# A nanobody against a PepSY domain

The target, a PepSY domain-containing protein from Methyloceanibacter, has this sequence: MRILITAFALMFAMTTASFATDEALTEEQVEGVQTAIKAMGCTVEDTDIEMEKSGYEAEDVVCEDDVQYDVYLDKDFKVTNKVKED

The starting nanobody is: QVQLQESGGGLVQAGGSLRLSCAASGITISGNQLAWYRQTPGKQRERIAIILVDGKTLYVDSVKGRFTISRDDAKNTMYLQMNSLIPEDTAVYYCNLVRIENFETDDFWGRGTQVTVSS

Modelled complex:
Amino acid sequence: MRILITAFALMFAMTTASFATDEALTEEQVEGVQTAIKAMGCTVEDTDIEMEKSGYEAEDVVCEDDVQYDVYLDKDFKVTNKVKED
Amino acid sequence: QVQLQESGGGLVQAGGSLRLSCAASGITISGNQLAWYRQTPGKQRERIAIILVDGKTLYVDSVKGRFTISRDDAKNTMYLQMNSLIPEDTAVYYCNLVRIENFETDDFWGRGTQVTVSS
């Protein structure tokens, strides 16, 4: 009479949840950036606006000369830097 | 050449009201971004109310429902109506105009007006 003891190894996969919190933009924040970009004579897609630590970045901003820029704004929707793209 | 001049500050009891004015000269306020900021000693200047270029108004939570930003283009003047004042509203208040033109931005400030709210 052979007793087979099957040990069930309970593998606890401890997943440490990394909290990478990117704050989502509100409609008001998107509108603030969009109105500043439009006042510059330029356009940007809503999905190309990102929150930064000190304000916002608008990527792939297209202006009247068909030149693209990355535009940085502070939390008060004031342009703080403009970087021409290739 | 461009001048923004605040008025209407002063001492007021808690629960009271004040109306601040900002008269602009050398520039029109129409079509520009307009804002009110405040600053207490030892803190950075804080934007509390803004009129965006499209005319939409935004407020920080601490003043929503109590303060109202507005403008009168015919008088070239913007306003901040301040109701239900509390001692924490004590600050120097600055008006601000941002002109965006042809991928250029200009930032103009008033000299500030003191608001003191006593308990």

The site spans a target helix (E28 to M40), a loop (K75 to V79) and nearby residues including C42, C63, Y69 and K82. The nanobody's CDR2 meets the start of the helix, while CDR3 covers its far end and reaches the strands. Binder Q33, Y37 and R47 hydrogen-bond to the loop.

All structures and binding changes here are computed predictions, not laboratory measurements. Numbering is sequential along each chain, with no antibody scheme. Each variant is compared with its parent, the best design so far.

## CDR3 and the target's loop and strands

What does L34→I/E101→A/T105→Q/D106→S do to the starting nanobody? It is predicted to stabilize the complex, and becomes the parent. Binder T105 touched only target V79, whereas the longer glutamine also lies against K78 and hydrogen-bonds to the V79 backbone. That plausibly helps, though the replacements are not tested separately. A101 grazes target A39, and positions 34 and 106 make no lasting contact. Meanwhile, binder V53 loosens from A39, and binder K56 loses its salt bridge to target E31.

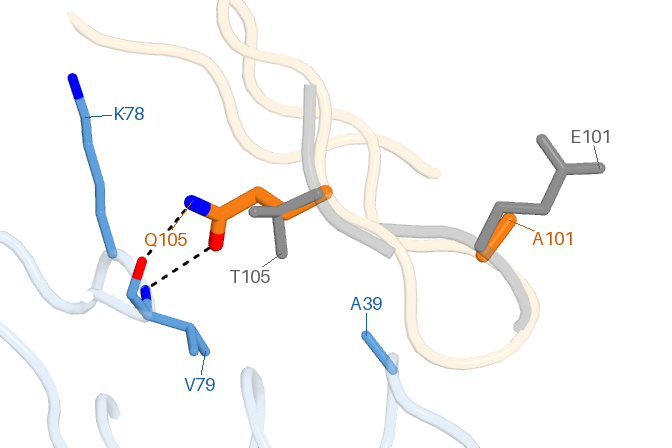
T105→Q and E101→A beside target A39, K78 and V79, with old side chains gray, new ones orange and target residues blue. Only one of the repeated predictions is pictured each time, with dashes for its possible hydrogen bonds; the text goes by what most predictions agree on, which may be fewer bonds.

How does F103→V/D107→G fare? It is computed to be highly unfavorable, with no reliable placement on the target. The parent's F103 nestles among target M40, C42, C63, Y69 and K82, and its D107 forms a salt bridge with target K78. Valine probably underfills that pocket and glycine cannot pair with lysine, so either could be responsible.

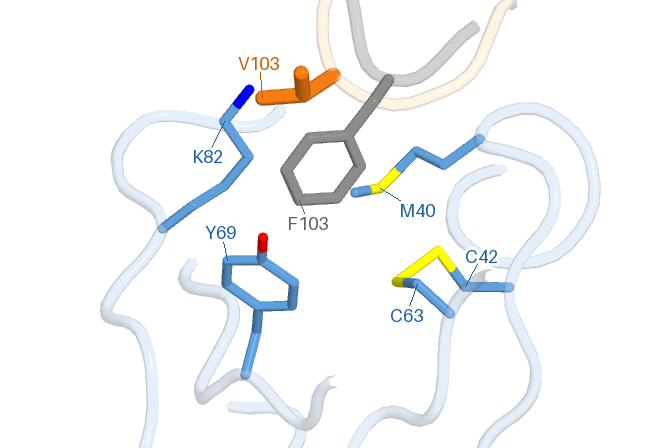
F103→V, laid onto the parent's pose, with target M40, C42, C63, Y69 and K82.

And N96→Y/I100→F/N102→K/F103→I, all within CDR3? This variant is predicted to impair binding severely, and its position is uncertain. In the parent, N96 hydrogen-bonds to target K78, I100 rests on A36, A39 and M40, and N102 brushes M40. Losing the small polar amide at 96 or the ring at 103 could matter, but no single replacement can be blamed.

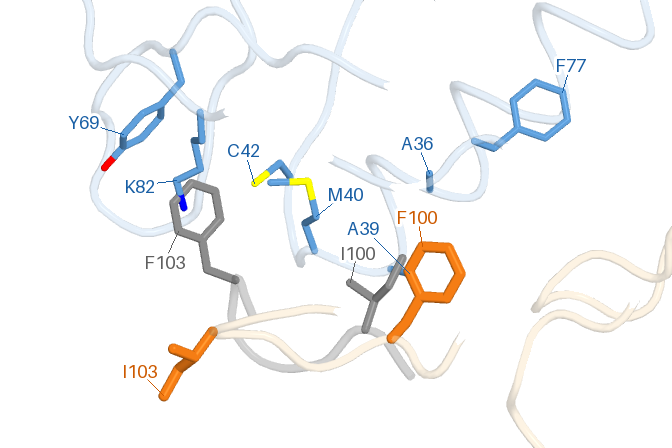
I100→F and F103→I near target A36, A39, M40, Y69 and K82.

## The helix face and the lysine in the loop

What happens with V53→E/K56→A/L58→I/D107→S? The complex is predicted to be strongly destabilized, and no dependable pose emerges. Binder K56 lies along target E31, L58 against E28 and F77, and V53 just reaches A39. The variant removes a positive charge and adds a negative one near an acidic helix, which may be a poor match. It also reshapes position 58 and gives up the charge paired with target K78.

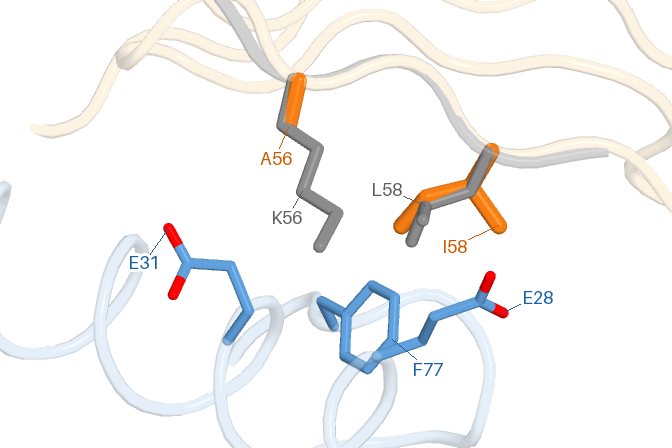
L58→I and K56→A, laid onto the parent's pose, with target E28, E31 and F77.

Where does N96→T/Q105→D lead? It is computed to be very unfavorable, leaving the docking unresolved. Both parent residues touch target K78, and Q105 also bonds to the V79 backbone. An aspartate near a lysine sounds attractive, but it lacks an amide's hydrogen-bond donor, and threonine may not reach as asparagine does. Specific hydrogen bonds may count for more here than added charge.

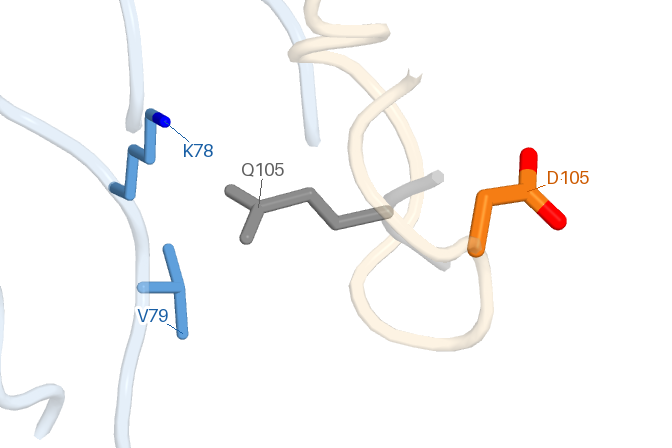
Q105→D, laid onto the parent's pose, beside target K78 and V79.

What about L52→R/F103→L? Binding is predicted to be greatly impaired, with no trustworthy arrangement of the chains. Binder L52 sits against target E31, G32 and F77. Arginine could in principle pair with E31, but would bring a long, charged group to the surface of a glycine and an aromatic ring. Leucine at 103 also drops the pocket's ring, so the cause is ambiguous.

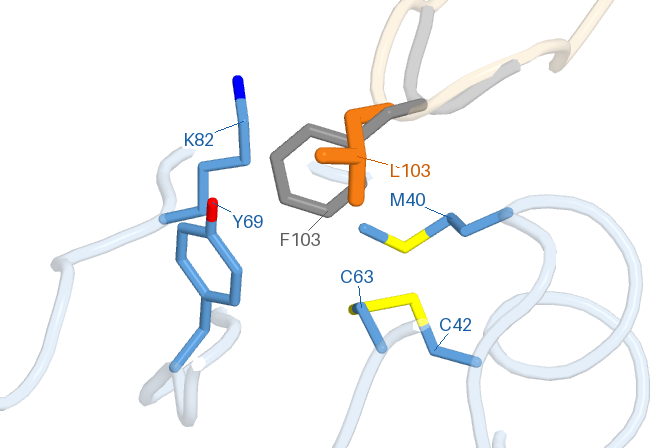
F103→L among target M40, C42, C63, Y69 and K82.

How does I50→F/L58→F/F103→L/D107→N compare? It is predicted to destabilize the complex greatly, and cannot be placed with confidence. Binder I50 skims target D76 and F77, and L58 also meets F77, so new rings at both might crowd that spot. In addition, N107 cannot form a salt bridge to target K78, and the pocket again receives a smaller side chain.

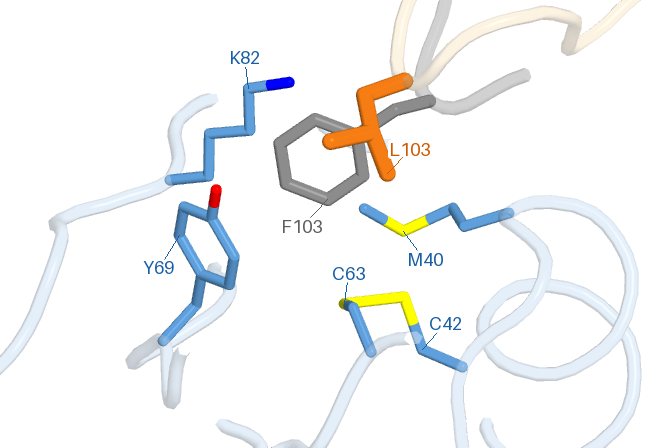
F103→L with target M40, C42, C63, Y69 and K82 around it.

What comes of L52→Q/D54→N in CDR2? The pair is computed to be strongly unfavorable, and the binding mode becomes uncertain. Binder D54 touches target T35 and lies near the like-charged E31, so neutralizing it looks chemically reasonable. Glutamine at 52, however, puts a polar group where leucine covered target G32 and F77. That is the likelier cost, although this pair alone cannot show it.

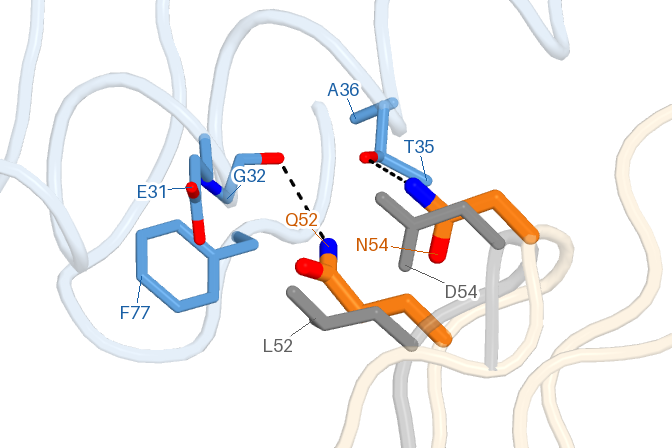
L52→Q and D54→N near target E31, G32, T35, A36 and F77.

## The length of the helix and the adjoining pocket

What is the effect of I100→N/F103→E/Q105→F/D107→Q? It is predicted to impair binding drastically, yielding no credible pose. Polar or charged groups replace the nonpolar binder side chains on either side of target M40, and burying such groups is usually costly. Along target K78 and V79, the variant also gives up the amide of Q105 and the charge of D107.

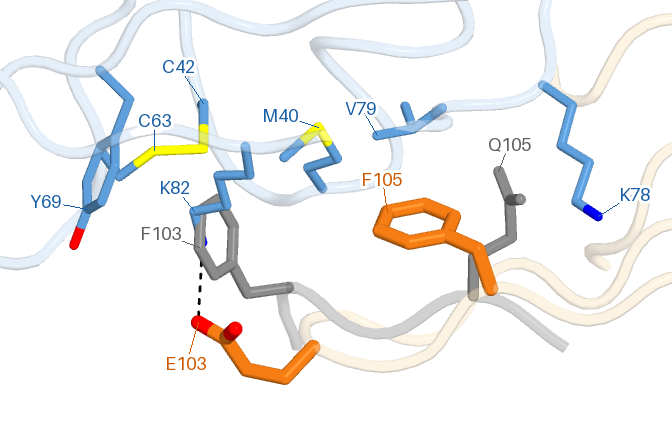
F103→E and Q105→F near target M40, Y69, K78, V79 and K82.

And G31→N/D54→N? This variant is predicted to improve binding and becomes the parent. Where binder D54 faced a like charge, N54 hydrogen-bonds to target E31 and T35, and binder K56 regains its salt bridge with E31. The binder's own residue 31 makes no persistent contact before or after, so position 54 is the likelier source, though it is not isolated. The result also casts suspicion on L52→Q in the earlier pair.

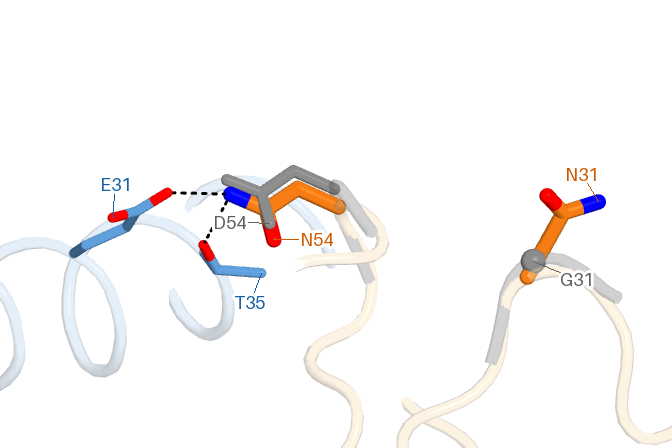
D54→N and G31→N, shown with target E31 and T35.

What follows from L52→G/V53→L/I100→L/F103→V? A large destabilization is predicted, with no settled pose. Glycine removes the side chain covering target G32 and F77, and valine shrinks the one in the pocket. The leucines alter the shapes facing target T35 (from 53) and A36, A39 and M40 (from 100). Avoiding polar groups is apparently not enough, and size and shape probably matter too.

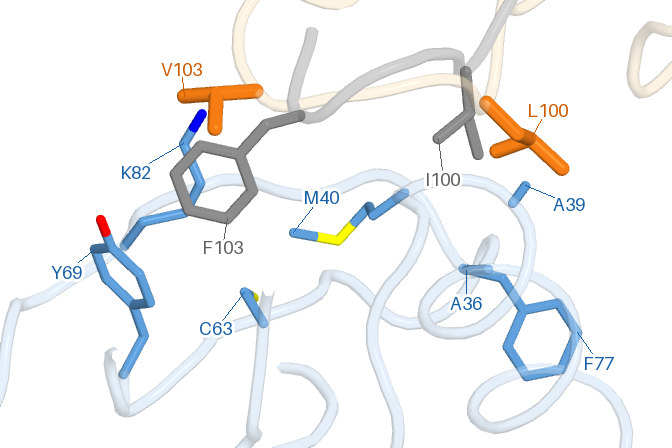
F103→V and I100→L, laid onto the parent's pose, with target A36, A39, M40, Y69 and K82.

What does I100→F do by itself? It is computed to be favorable and is carried forward. Phenylalanine covers the same target residues as isoleucine, A36, A39 and M40, and binder F103 now also reaches target V71. The small alanines presumably leave room for a broad ring, which may help seat CDR3. This replacement appeared earlier in a variant computed to be highly unfavorable, so a combination can hide a useful change.

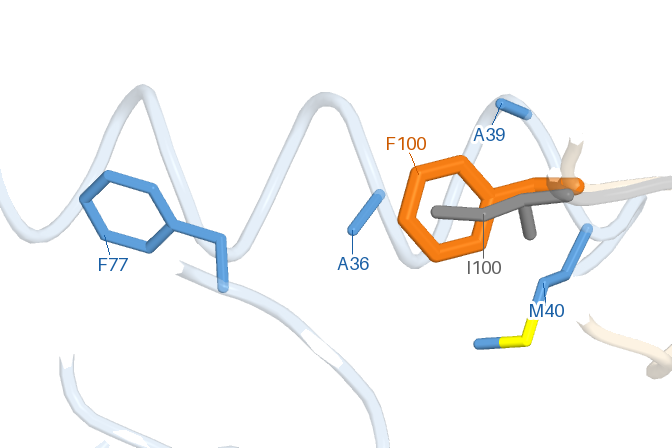
I100→F beside target A36, A39, M40 and F77.

How does L58→V/N102→D/Q105→E/D107→S turn out? It is predicted to impair binding sharply, and its placement is unreliable. Valine has less reach toward target E28 and F77, and D102 puts a charge near M40. Glutamate keeps glutamine's length at 105 but lacks its donor, while S107 cannot make the salt bridge to target K78. Any of these could contribute.

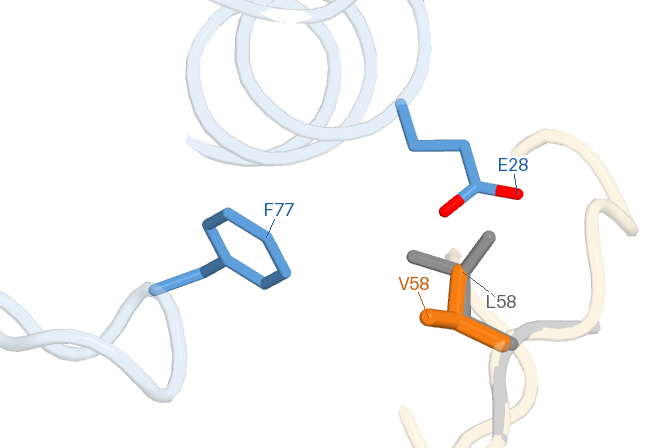
L58→V, laid onto the parent's pose, with target E28 and F77.

What about T28→I/A101→V/F103→L/Q105→N? This variant is computed to be unfavorable, so the parent stays. L103 still occupies the pocket, but loses target V71 and the backbone hydrogen bonds that F103 made with M40 and K82. N105 keeps glutamine's contacts, V101 only grazes target M40, and binder residue 28 stays out of the interface. The contacts point to position 103 without proving it. They also show that leucine there need not abolish the modelled pose.

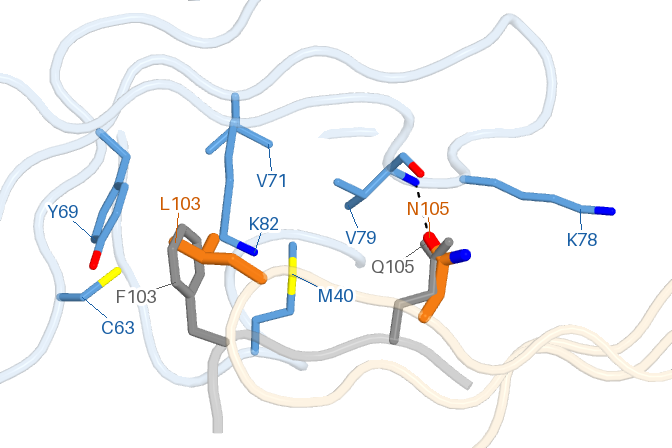
F103→L and Q105→N near target M40, Y69, V71, K78, V79 and K82.

What does K56→L/F100→I/F103→W/Q105→Y bring? It is predicted to destabilize the complex markedly. W103 stays in the pocket but loses target V71 and the backbone bonds, suggesting that a bigger ring fits less well. L56 forfeits the salt bridge to target E31, I100 misses A36, and Y105 makes no bond to the V79 backbone. Binder N54 gains a hydrogen bond to T35, but Q33 lets go of target D76, and L52 slips off E31 and G32.

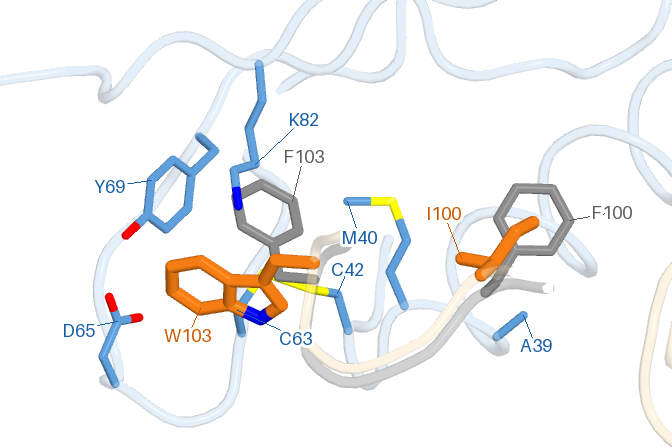
F103→W and F100→I near target A39, M40, C42, C63, Y69 and K82.

And L52→K/V98→F/F103→H/Q105→L? The variant is computed to be highly unfavorable, with no convincing docked structure. Lysine brings charge to the patch at target G32 and F77, and histidine offers the pocket a smaller, more polar ring. Phenylalanine may crowd target K78, which binder V98 touches, and leucine cannot hydrogen-bond through its side chain to V79. These effects cannot be separated.

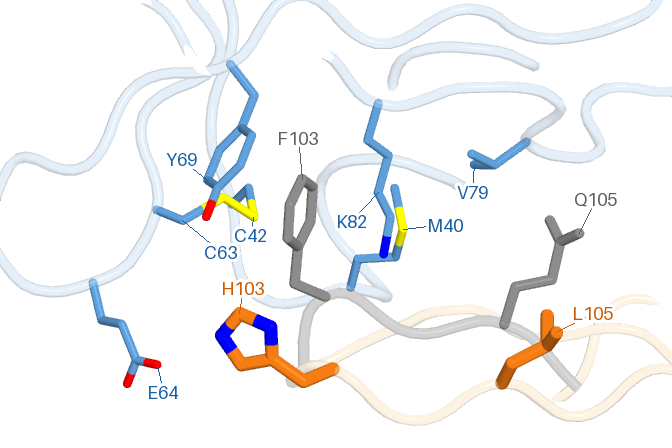
F103→H and Q105→L, laid onto the parent's pose, with target M40, C63, Y69, V79 and K82.

## CDR1

What does I29→L change? Predicted binding is essentially unchanged, and the parent is kept. Neither side chain makes lasting contact with the target, which probably explains why this conservative swap is neutral.

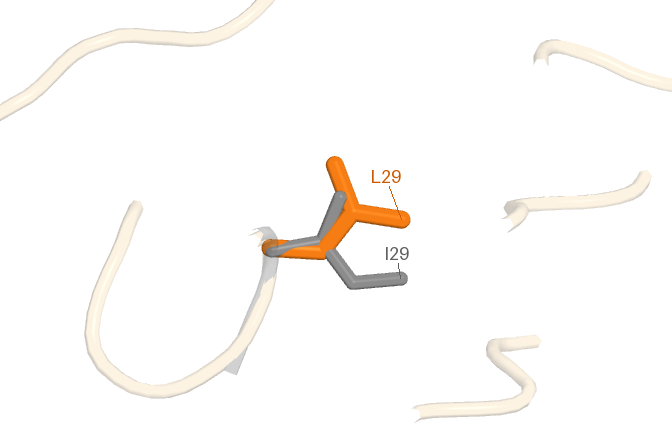
I29→L, with no target residue near enough to be drawn.

What about Q33→R? It is predicted to impair binding greatly. Arginine keeps glutamine's hydrogen bond to the backbone of target D76, but brings a positive charge close to K78. Binder Y37 and N96 both lose their hydrogen bonds to that lysine, and L52 leaves target F77 while gaining T35. The replacement stands alone, so the loss is its own, probably through repulsion and bulk that disturb the network around K78.

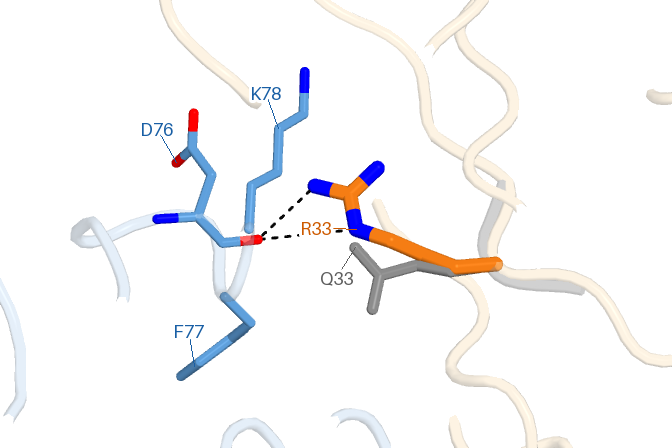
Q33→R beside target D76, F77 and K78.

## The whole interface

The best design carries G31→N/L34→I/D54→N/I100→F/E101→A/T105→Q/D106→S. It is predicted to bind far better than the starting nanobody, with a confidently modelled interface that also includes a salt bridge from binder E104 to target K82.

Its sequence is: QVQLQESGGGLVQAGGSLRLSCAASGITISNNQIAWYRQTPGKQRERIAIILVNGKTLYVDSVKGRFTISRDDAKNTMYLQMNSLIPEDTAVYYCNLVRFANFEQSDFWGRGTQVTVSS

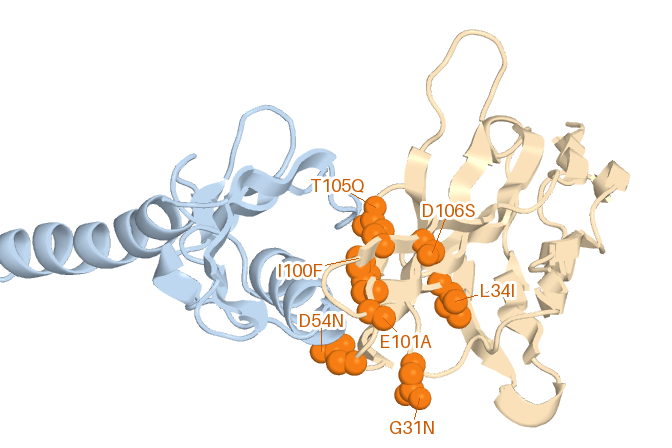
The final complex, with the target pale blue, the binder pale orange and side chains that differ from the start as orange spheres.

What does this target want from a binder? Around target M40, the predictions favor phenylalanine at both 100 and 103, one lying over A36 and A39 and the other entering the pocket of C42, C63, Y69 and V71. Every variant that replaces F103 is predicted to bind less well, though none changes it alone.

Along the start of the helix, the predictions favor keeping leucines at 52 and 58 against target F77, with a neutral hydrogen-bonding N54 and a positive K56 facing E31. At the loop, they favor keeping Q33, Y37 and R47 around target D76, N96, V98 and D107 around K78, and an amide at 105 for the V79 backbone.

The clearest thing to avoid is arginine at 33, close to target K78. Less certainly, since the evidence comes from combined replacements, the predictions disfavor an acid at 54, polar or very small residues at 52, and giving up the charge at 107.